Mutating a minibinder against an acyl-CoA thioesterase

The target was an acyl-CoA thioesterase from an unclassified Actinoplanes.

Target sequence: MEAAVSYGSIEHPVVFYDDLDTMGMVYASHYFTLVDRASADFWARHGILPSHPDAIHLIRAQSISYHAPIRETGPLRVRLWLDRIGRTSSAYGFEIRSGNGRILHADGHRTTVRVSLATGRPAPWTAQARQGAQEILKPGAEQHQPA

Starting binder sequence: GYDVRVTLDYKDADGNVLDRDVFDLRLPSPPVVTPNGQVKDEDGNAVMQEYDVFDDDDIEEVVPTVEVRPS

A model of the two together, with the target as the first chain:
């Protein structure tokens, strides 16, 4: 078991009633959606809204380990951090915890590629996004040095 | 439980690895790898997702390798 993560940001995505299956538990596939909601909230605080043409970061791959079912509605605690900032890419880690923080529901990782809307092709991080990323960069994480 | 490492090799047409993602997972039971390469836990939940998103035009193929060790 990894030591508890203390870096990154904590976002509070909300579990809605329609996230629950017939057993009162959040659908496994919706755990990634909770991470999506958390990521969107973090980047929005840095002025990087999902509709912004330079804000397109597509998921390349992701993983998740499920530890305990989410049986609550309302806000959770999702911690996000960056393990790596590449030229066009990134690697995130995440933890999904109960609203009071006492239950670890899941953890995982996600890699993304920034894509330019104008070209449809991979593009370097914008300066604004790179500056925002510093807030959640794990201590000692590798980052590509811009020219 | 089980320590699982999934390595994704992003290869060009000649089989050279141009980039790599490594995911370390902890699962209570051995993962199930389906014929189409999906990695699932014992309950059938996907524990990996892959997308056709590449940061190099020369990448033609993604090849997963799954290593499982009891722990």
């Amino acid at each position: 078991m990894e030591a508890a993560v203390s870096y990154g940001s904590i976002e509070h995505p909300v579990v809605f009633y329609d996230d629950l299956d017939t057993m009162g538990m959040v659908y496994a596939s919706h755990y990634f959606t909770l991470v999506d909601r958390a990521s969107a909230d973090f980047w929005a605080r840095h002025g990087i809204l999902p509709s912004h043409p330079d804000a397109i970061h597509l998921i390349r791959a992701q993983s998740i380990s499920y530890h305990a079912p989410i049986r609550e509605t309302g806000p959770l605690r999702v911690r996000l951090w960056l393990d790596r900032i590449g030229r066009t890419s990134s690697a995130y880690g995440f933890e999904i915890r109960s609203g009071n923080g006492r239950i670890l529901h899941a953890d995982g990782h996600r890699t993304t590629v920034r894509v330019s809307l104008a070209t449809g092709r991979p593009a370097p991080w914008t300066a604004q996004a790179r500056q925002g990323a510093q807030e959640i960069l794990k201590p000692g994480a590798e980052q590509h040095q811009p020219a | 439980g089980y320590d699982v490492r999934v390595t994704l090799d992003y290869k060009d047409a000649d089989g050279n690895v141009l980039d790599r993602d490594v995911f370390d997972l902890r699962l209570p039971s051995p993962p199930v790898v389906t014929p189409n390469g999906q990695v699932k836990d014992e309950d059938g939940n996907a524990v990996m997702q892959e997308y056709d998103v590449f940061d190099d035009d020369d990448i033609e193929e993604v090849v997963p390798t799954v290593e499982v060790r009891p722990s």

All structures and effects on binding described here were computed, and none was measured in an experiment.

The first mutant changed the binder's leucine 8 to lysine and aspartate 57 to threonine. In the starting design, which served as the reference, Leu8 grazed the target's Ala61 and Asp57 formed a salt bridge with its Arg121. With these mutations, the binder was predicted to underperform the reference by a wide margin. Neither new residue held a steady contact, and the binder's Asp55 lost its salt bridge to the target's Arg60. Removing an acid and adding a base may have suited this arginine-rich surface poorly.

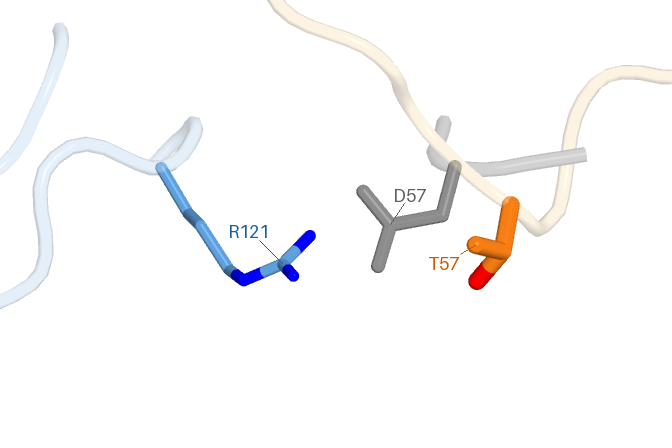
Aspartate 57 to threonine near the target's Arg121, with the old side chain gray, the new one orange and target residues blue. Only one of the repeated predictions is pictured each time, with dashes for its possible hydrogen bonds; a bond that most other predictions lack is treated as absent in the text.

Next came arginine 20 to glutamate and aspartate 21 to histidine. Arg20 only brushed the target's Arg60, whereas Asp21 paired with that charge and hydrogen-bonded to the target's Thr111. Versus the reference, this mutant was probably a far weaker binder. It had no reliable modeled placement. Histidine, being mostly neutral, may have been a poor substitute for the acid.

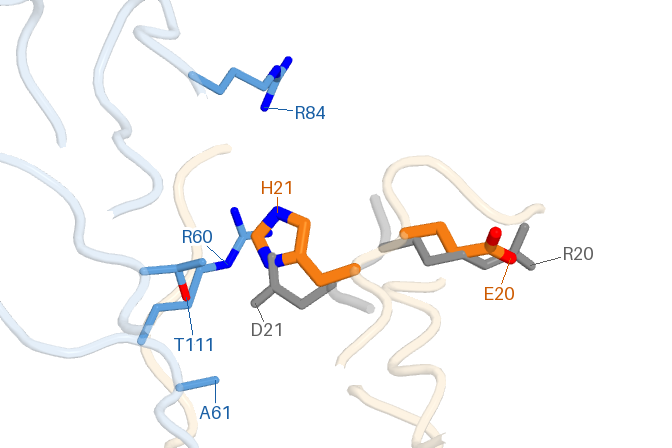
Aspartate 21 to histidine and arginine 20 to glutamate, with the target's Arg60, Arg84 and Thr111.

Glutamate 42 to alanine was paired with methionine 48 to phenylalanine. Glu42 had no lasting target contact, and Met48 lay against the target's Gln62 and Ser63. Under these mutations, predicted affinity moved upward, and the mutant became the reference. Ala42 stayed clear of the target, while Phe48 rested on its Ala61. The ring may have covered this strand better, although neither mutation was tested alone.

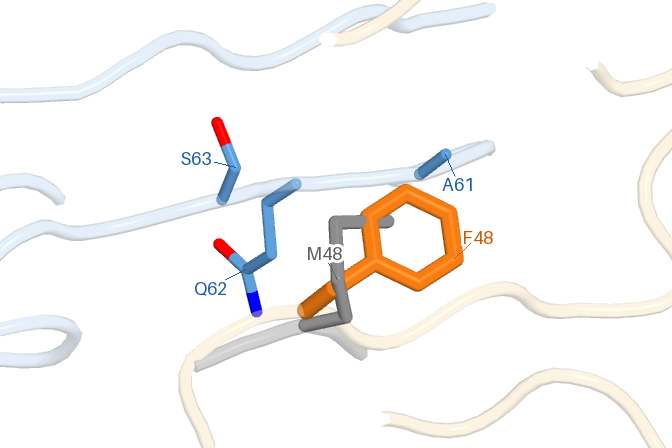
Methionine 48 to phenylalanine beside the target's Ala61, Gln62 and Ser63.

Another mutant combined leucine 8 to aspartate, aspartate 41 to serine and tyrosine 51 to tryptophan. Leu8 and Asp41 lightly touched the target's Ala61 and Tyr66, respectively. Tyr51 leaned on its Ile59, paired backbones with Arg60 and hydrogen-bonded to Gln62. When the binder took on these mutations, its predicted engagement was severely impaired. No trustworthy arrangement emerged. Tryptophan may have crowded the paired strands, or a charge at position 8 may have unsettled the binder's fold.

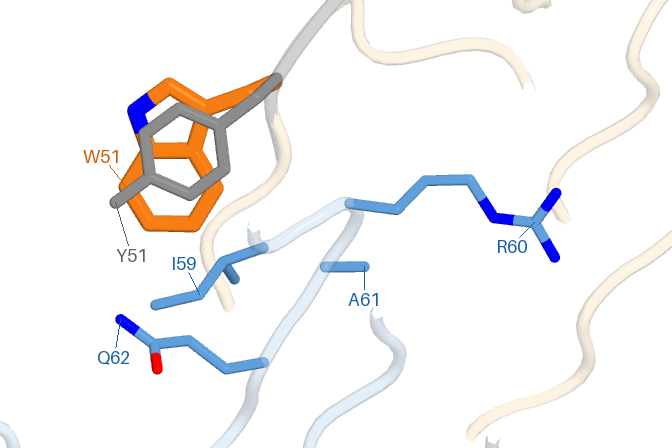
Tyrosine 51 to tryptophan along the target's Ile59 through Gln62.

Aspartate 21 to asparagine, phenylalanine 23 to lysine and alanine 46 to isoleucine followed. On the target, Asp21 now bridged Arg60 and Arg84, Phe23 covered Ala61 through Ser63 and His109, and Ala46's backbone bonded to Tyr66. In this case, affinity was expected to decrease sharply. Ile46 kept the backbone bond, but Asn21 and Lys23 made only glancing contacts. Losing both salt bridges along with the ring's packing was a likely cause.

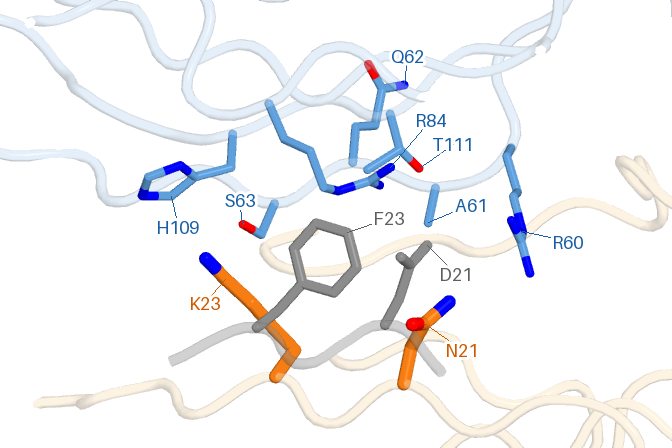
Phenylalanine 23 to lysine and aspartate 21 to asparagine, with the target's Arg60, Ser63, Arg84 and His109.

Aspartate 41 to phenylalanine, alanine 46 to methionine and glutamate 50 to isoleucine were made together. Asp41 skimmed the target's Tyr66, Ala46 bonded to it through the backbone, and Glu50 skimmed the target's Arg60 and Ala61. With these in place, the binder fell far below the reference in predicted binding. Its position was too uncertain for contacts to explain why, though it had lost two acids.

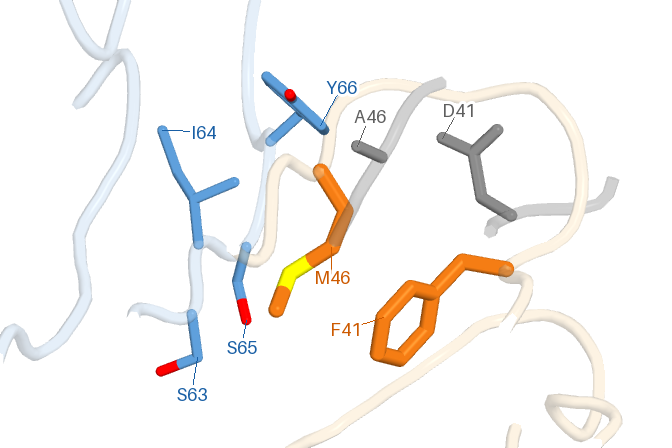
Alanine 46 to methionine and aspartate 41 to phenylalanine, laid onto the reference pose near the target's Ser63 through Tyr66.

The next mutant carried phenylalanine 23 to isoleucine and arginine 26 to asparagine. Phe23 spread across the target's strand around Gln62, and Arg26 just reached its Ser65. Against the reference, this was probably a much weaker binder. It found no dependable binding position, leaving each mutation's role unclear.

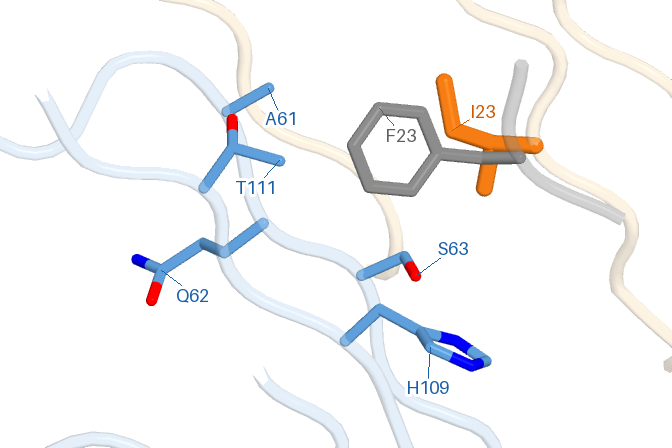
Phenylalanine 23 to isoleucine facing the target's Ala61 through Ser63 and His109.

Tyrosine 10 to aspartate was tried with phenylalanine 23 to threonine. Tyr10 lay against and hydrogen-bonded to the target's Arg60, while Phe23 covered the adjacent patch. Under this pair, predicted affinity hardly moved, and the reference was kept. Thr23 merely grazed the target's Ser63, but Asp10 formed a salt bridge with its Arg60 and the binder's Asp56 gained one with its Arg87. Although two other salt bridges disappeared, the new ones may have offset the lost packing. The ring at position 23 was thus replaceable in at least one setting.

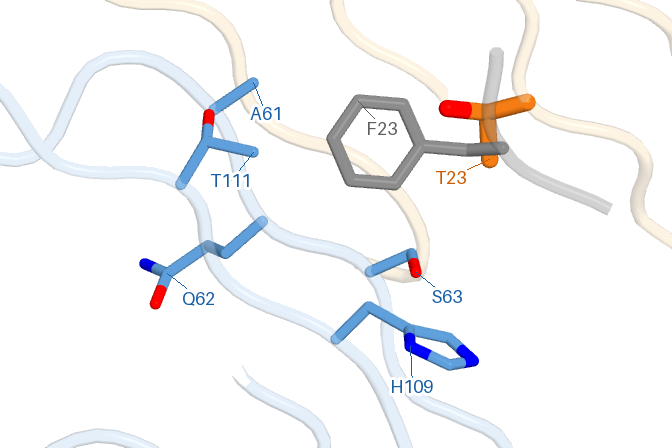
Phenylalanine 23 to threonine opposite the target's Ala61 through Ser63 and His109.

Phenylalanine 23 to tyrosine and phenylalanine 48 to tyrosine each added a hydroxyl to a ring resting on the target's Ala61. Once the binder took on both, its engagement was predicted to be badly impaired. No credible complex was obtained. One or both hydroxyls may have lacked room or a bonding partner.

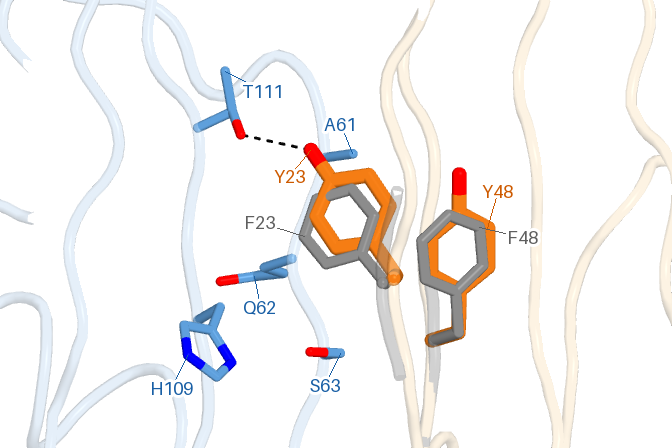
Phenylalanine 23 to tyrosine and phenylalanine 48 to tyrosine around the target's Ala61 through Ser63.

Tyrosine 10 to aspartate returned, now with glutamine 49 to arginine. Tyr10 contacted the target's Arg60, and Gln49 held its Gln62 through backbone pairing and a further hydrogen bond. With this combination, affinity was expected to drop steeply. The binder could not be placed reliably. Since Asp10 had been tolerated alongside Thr23, suspicion fell on the longer, positively charged Arg49.

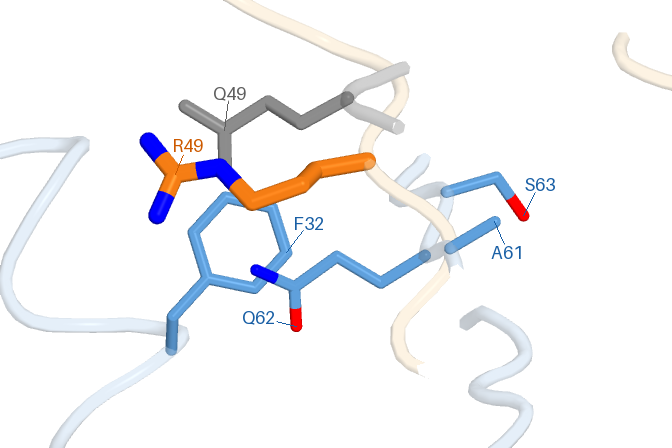
Glutamine 49 to arginine, laid onto the reference pose near the target's Phe32 and Gln62.

Leucine 8 to methionine, tyrosine 10 to tryptophan and alanine 46 to tryptophan came next. The old residues respectively grazed the target's Ala61, contacted its Arg60 and bonded to its Tyr66. With these in place, the modeled binder greatly underperformed the reference. Met8 made no steady contact, Trp46 kept the backbone bond, and Trp10 lay on Arg60 without hydrogen-bonding. The binder's Gln49 also lost a hydrogen bond to the target's Gln62, so added bulk may have cost polar contacts.

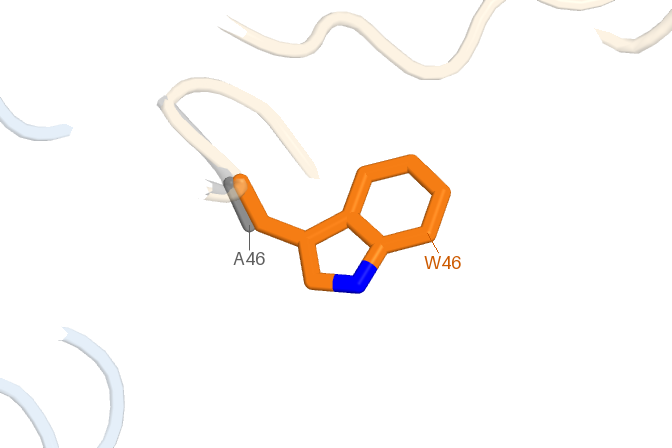
Alanine 46 to tryptophan, with no target residue close enough to be drawn.

Valine 47 to aspartate was combined with glutamine 49 to arginine. Val47 paired backbones with the target's Ile64 and nestled against its Tyr66, while Gln49 paired with its Gln62. Relative to the reference, this was probably a far weaker binder. As with the earlier Arg49 mutant, no convincing placement emerged. Aspartate also favors strands much less than valine does, which could have disturbed the pairing.

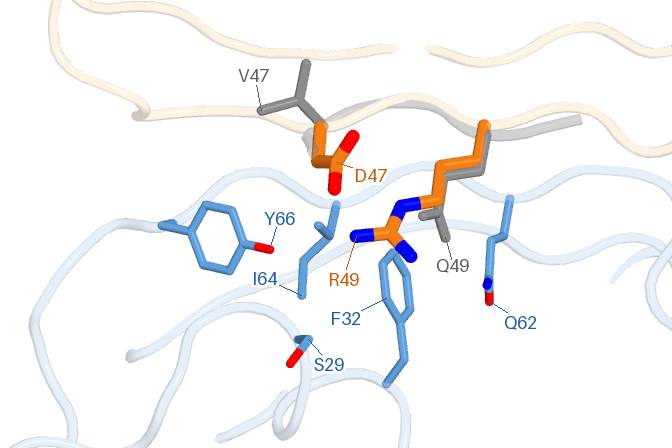
Valine 47 to aspartate and glutamine 49 to arginine, with the target's Phe32, Gln62, Ile64 and Tyr66.

Tyrosine 51 to leucine accompanied valine 53 to phenylalanine. On the target, Tyr51 contacted Ile59, Arg60 and Gln62, and Val53 sat against Leu58, Arg60 and Val113. Under these mutations, predicted affinity moved downward. Leu51 kept the backbone pairing and packing but lost the hydrogen bond to Gln62. Phe53 held no steady contact, and nearby Asp55 lost its links to the target's Arg60, Thr88 and Val113. The ring was perhaps too large for valine's niche and displaced the loop.

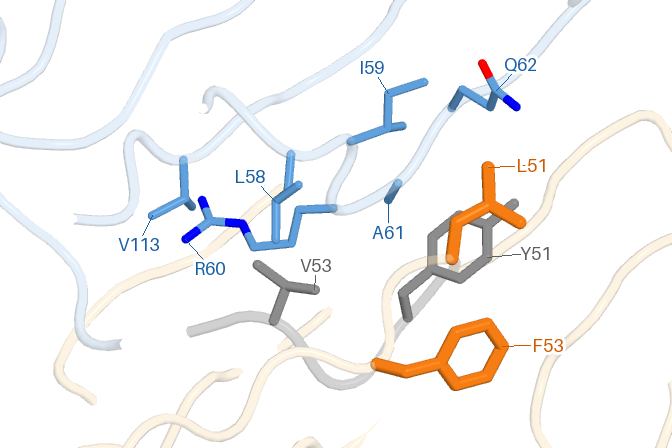
Tyrosine 51 to leucine and valine 53 to phenylalanine, with the target's Leu58 through Gln62 and Val113.

Another mutant brought arginine 26 to lysine, proline 28 to phenylalanine and glutamate 60 to valine. Of these binder residues, only Arg26 touched the target, lightly, at Ser65. With the binder carrying all three, predicted engagement was enhanced, and this became the reference. Lys26 made a backbone hydrogen bond to Ser65, Phe28 brushed the target's Tyr66 and His67, and Val60 had no steady contact. A slightly longer interface may have helped, though these small changes explained the gain only partly.

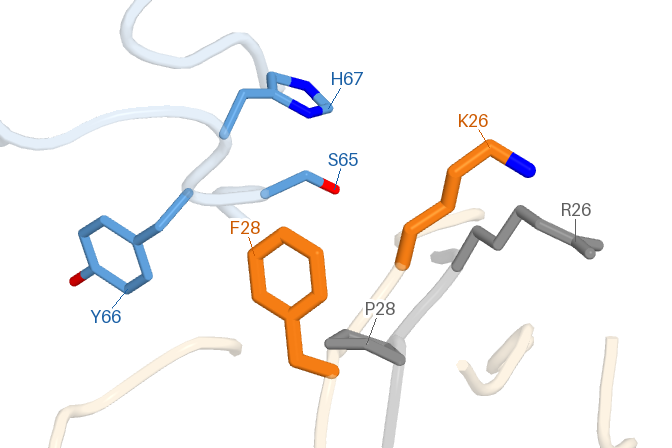
Arginine 26 to lysine and proline 28 to phenylalanine near the target's Ser65, Tyr66 and His67.

Valine 47 to isoleucine and phenylalanine 48 to valine followed. Val47 engaged the target's Ile64 and Tyr66, and Phe48 now covered its Ala61 through Ser63. In this case, affinity was expected to stay about the same, and the reference was retained. Ile47 preserved valine's contacts, whereas Val48 scarcely reached the target. Regained contacts from the binder's Asp21 and Leu25 may have compensated.

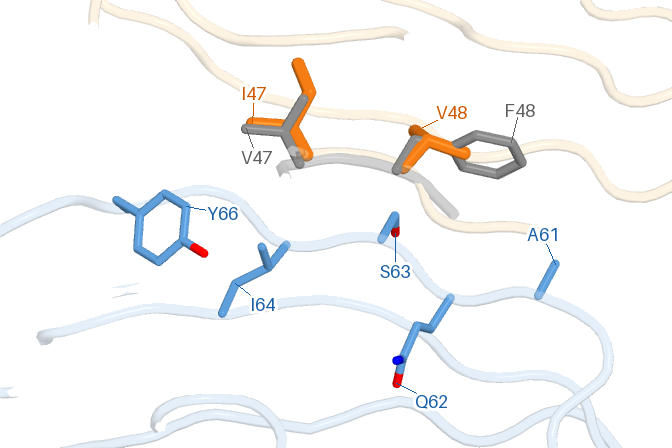
Valine 47 to isoleucine and phenylalanine 48 to valine along the target's Ala61 through Ile64 and Tyr66.

Leucine 25 to methionine was paired with lysine 26 to tyrosine. Leu25 skimmed the target's Ser63 through Ser65, and Lys26 bonded through its backbone to Ser65. With these in place, the binder was predicted to outperform the reference and replaced it. Met25 settled on Ser63, Tyr26 kept the backbone bond, and the binder's Phe28 now rested on the target's His67, although Val47 lost its packing against the target's Tyr66. Methionine's flexibility and tyrosine's preference for strands may together have seated this edge better.

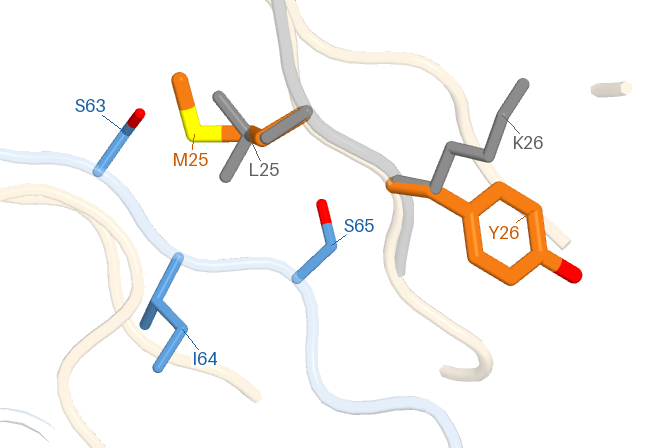
Leucine 25 to methionine and lysine 26 to tyrosine beside the target's Ser63, Ile64 and Ser65.

That mutant was the best overall, with a confidently modeled interface and far better predicted binding than the start. It carried Met25, Tyr26, Phe28, Ala42, Phe48 and Val60.

Final binder sequence: GYDVRVTLDYKDADGNVLDRDVFDMYLFSPPVVTPNGQVKDADGNAVFQEYDVFDDDDIVEVVPTVEVRPS

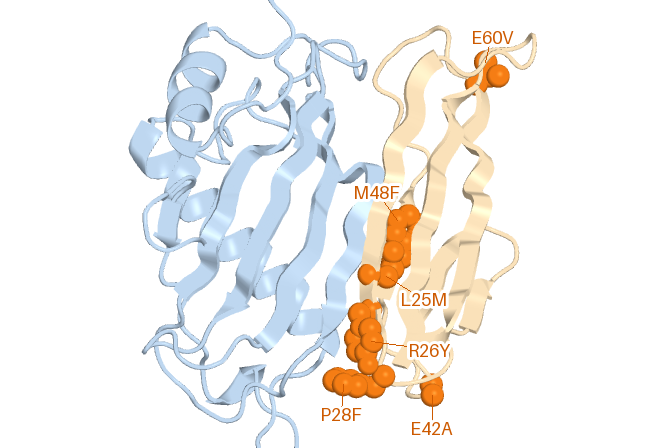
The final complex, with the target pale blue, the binder pale orange and side chains that differ from the start as orange spheres.

The predictions favored a binder that extended the target's sheet, with positions 47, 49 and 51 pairing backbones with the target's Ile64, Gln62 and Arg60. They favored valine or isoleucine at 47, glutamine at 49, tyrosine at 51 and a compact valine at 53. Acids at binder positions 19, 21, 55 and 57 met the target's Arg60, Arg84 and Arg121, with Tyr10 also holding Arg60. Phenylalanines at 23 and 48 and methionine at 25 covered the target's Ala61 through Ser63, although smaller residues at 23 or 48 were tolerated in particular combinations. Phenylalanine at 28 extended the interface to the target's His67.

The predictions argued against removing the acids at 21 or 57, placing charges at 47 or 49, enlarging 46, 51 or 53, and putting tyrosines at both 23 and 48. Because every mutant carried several mutations, these preferences remained inferences from combinations.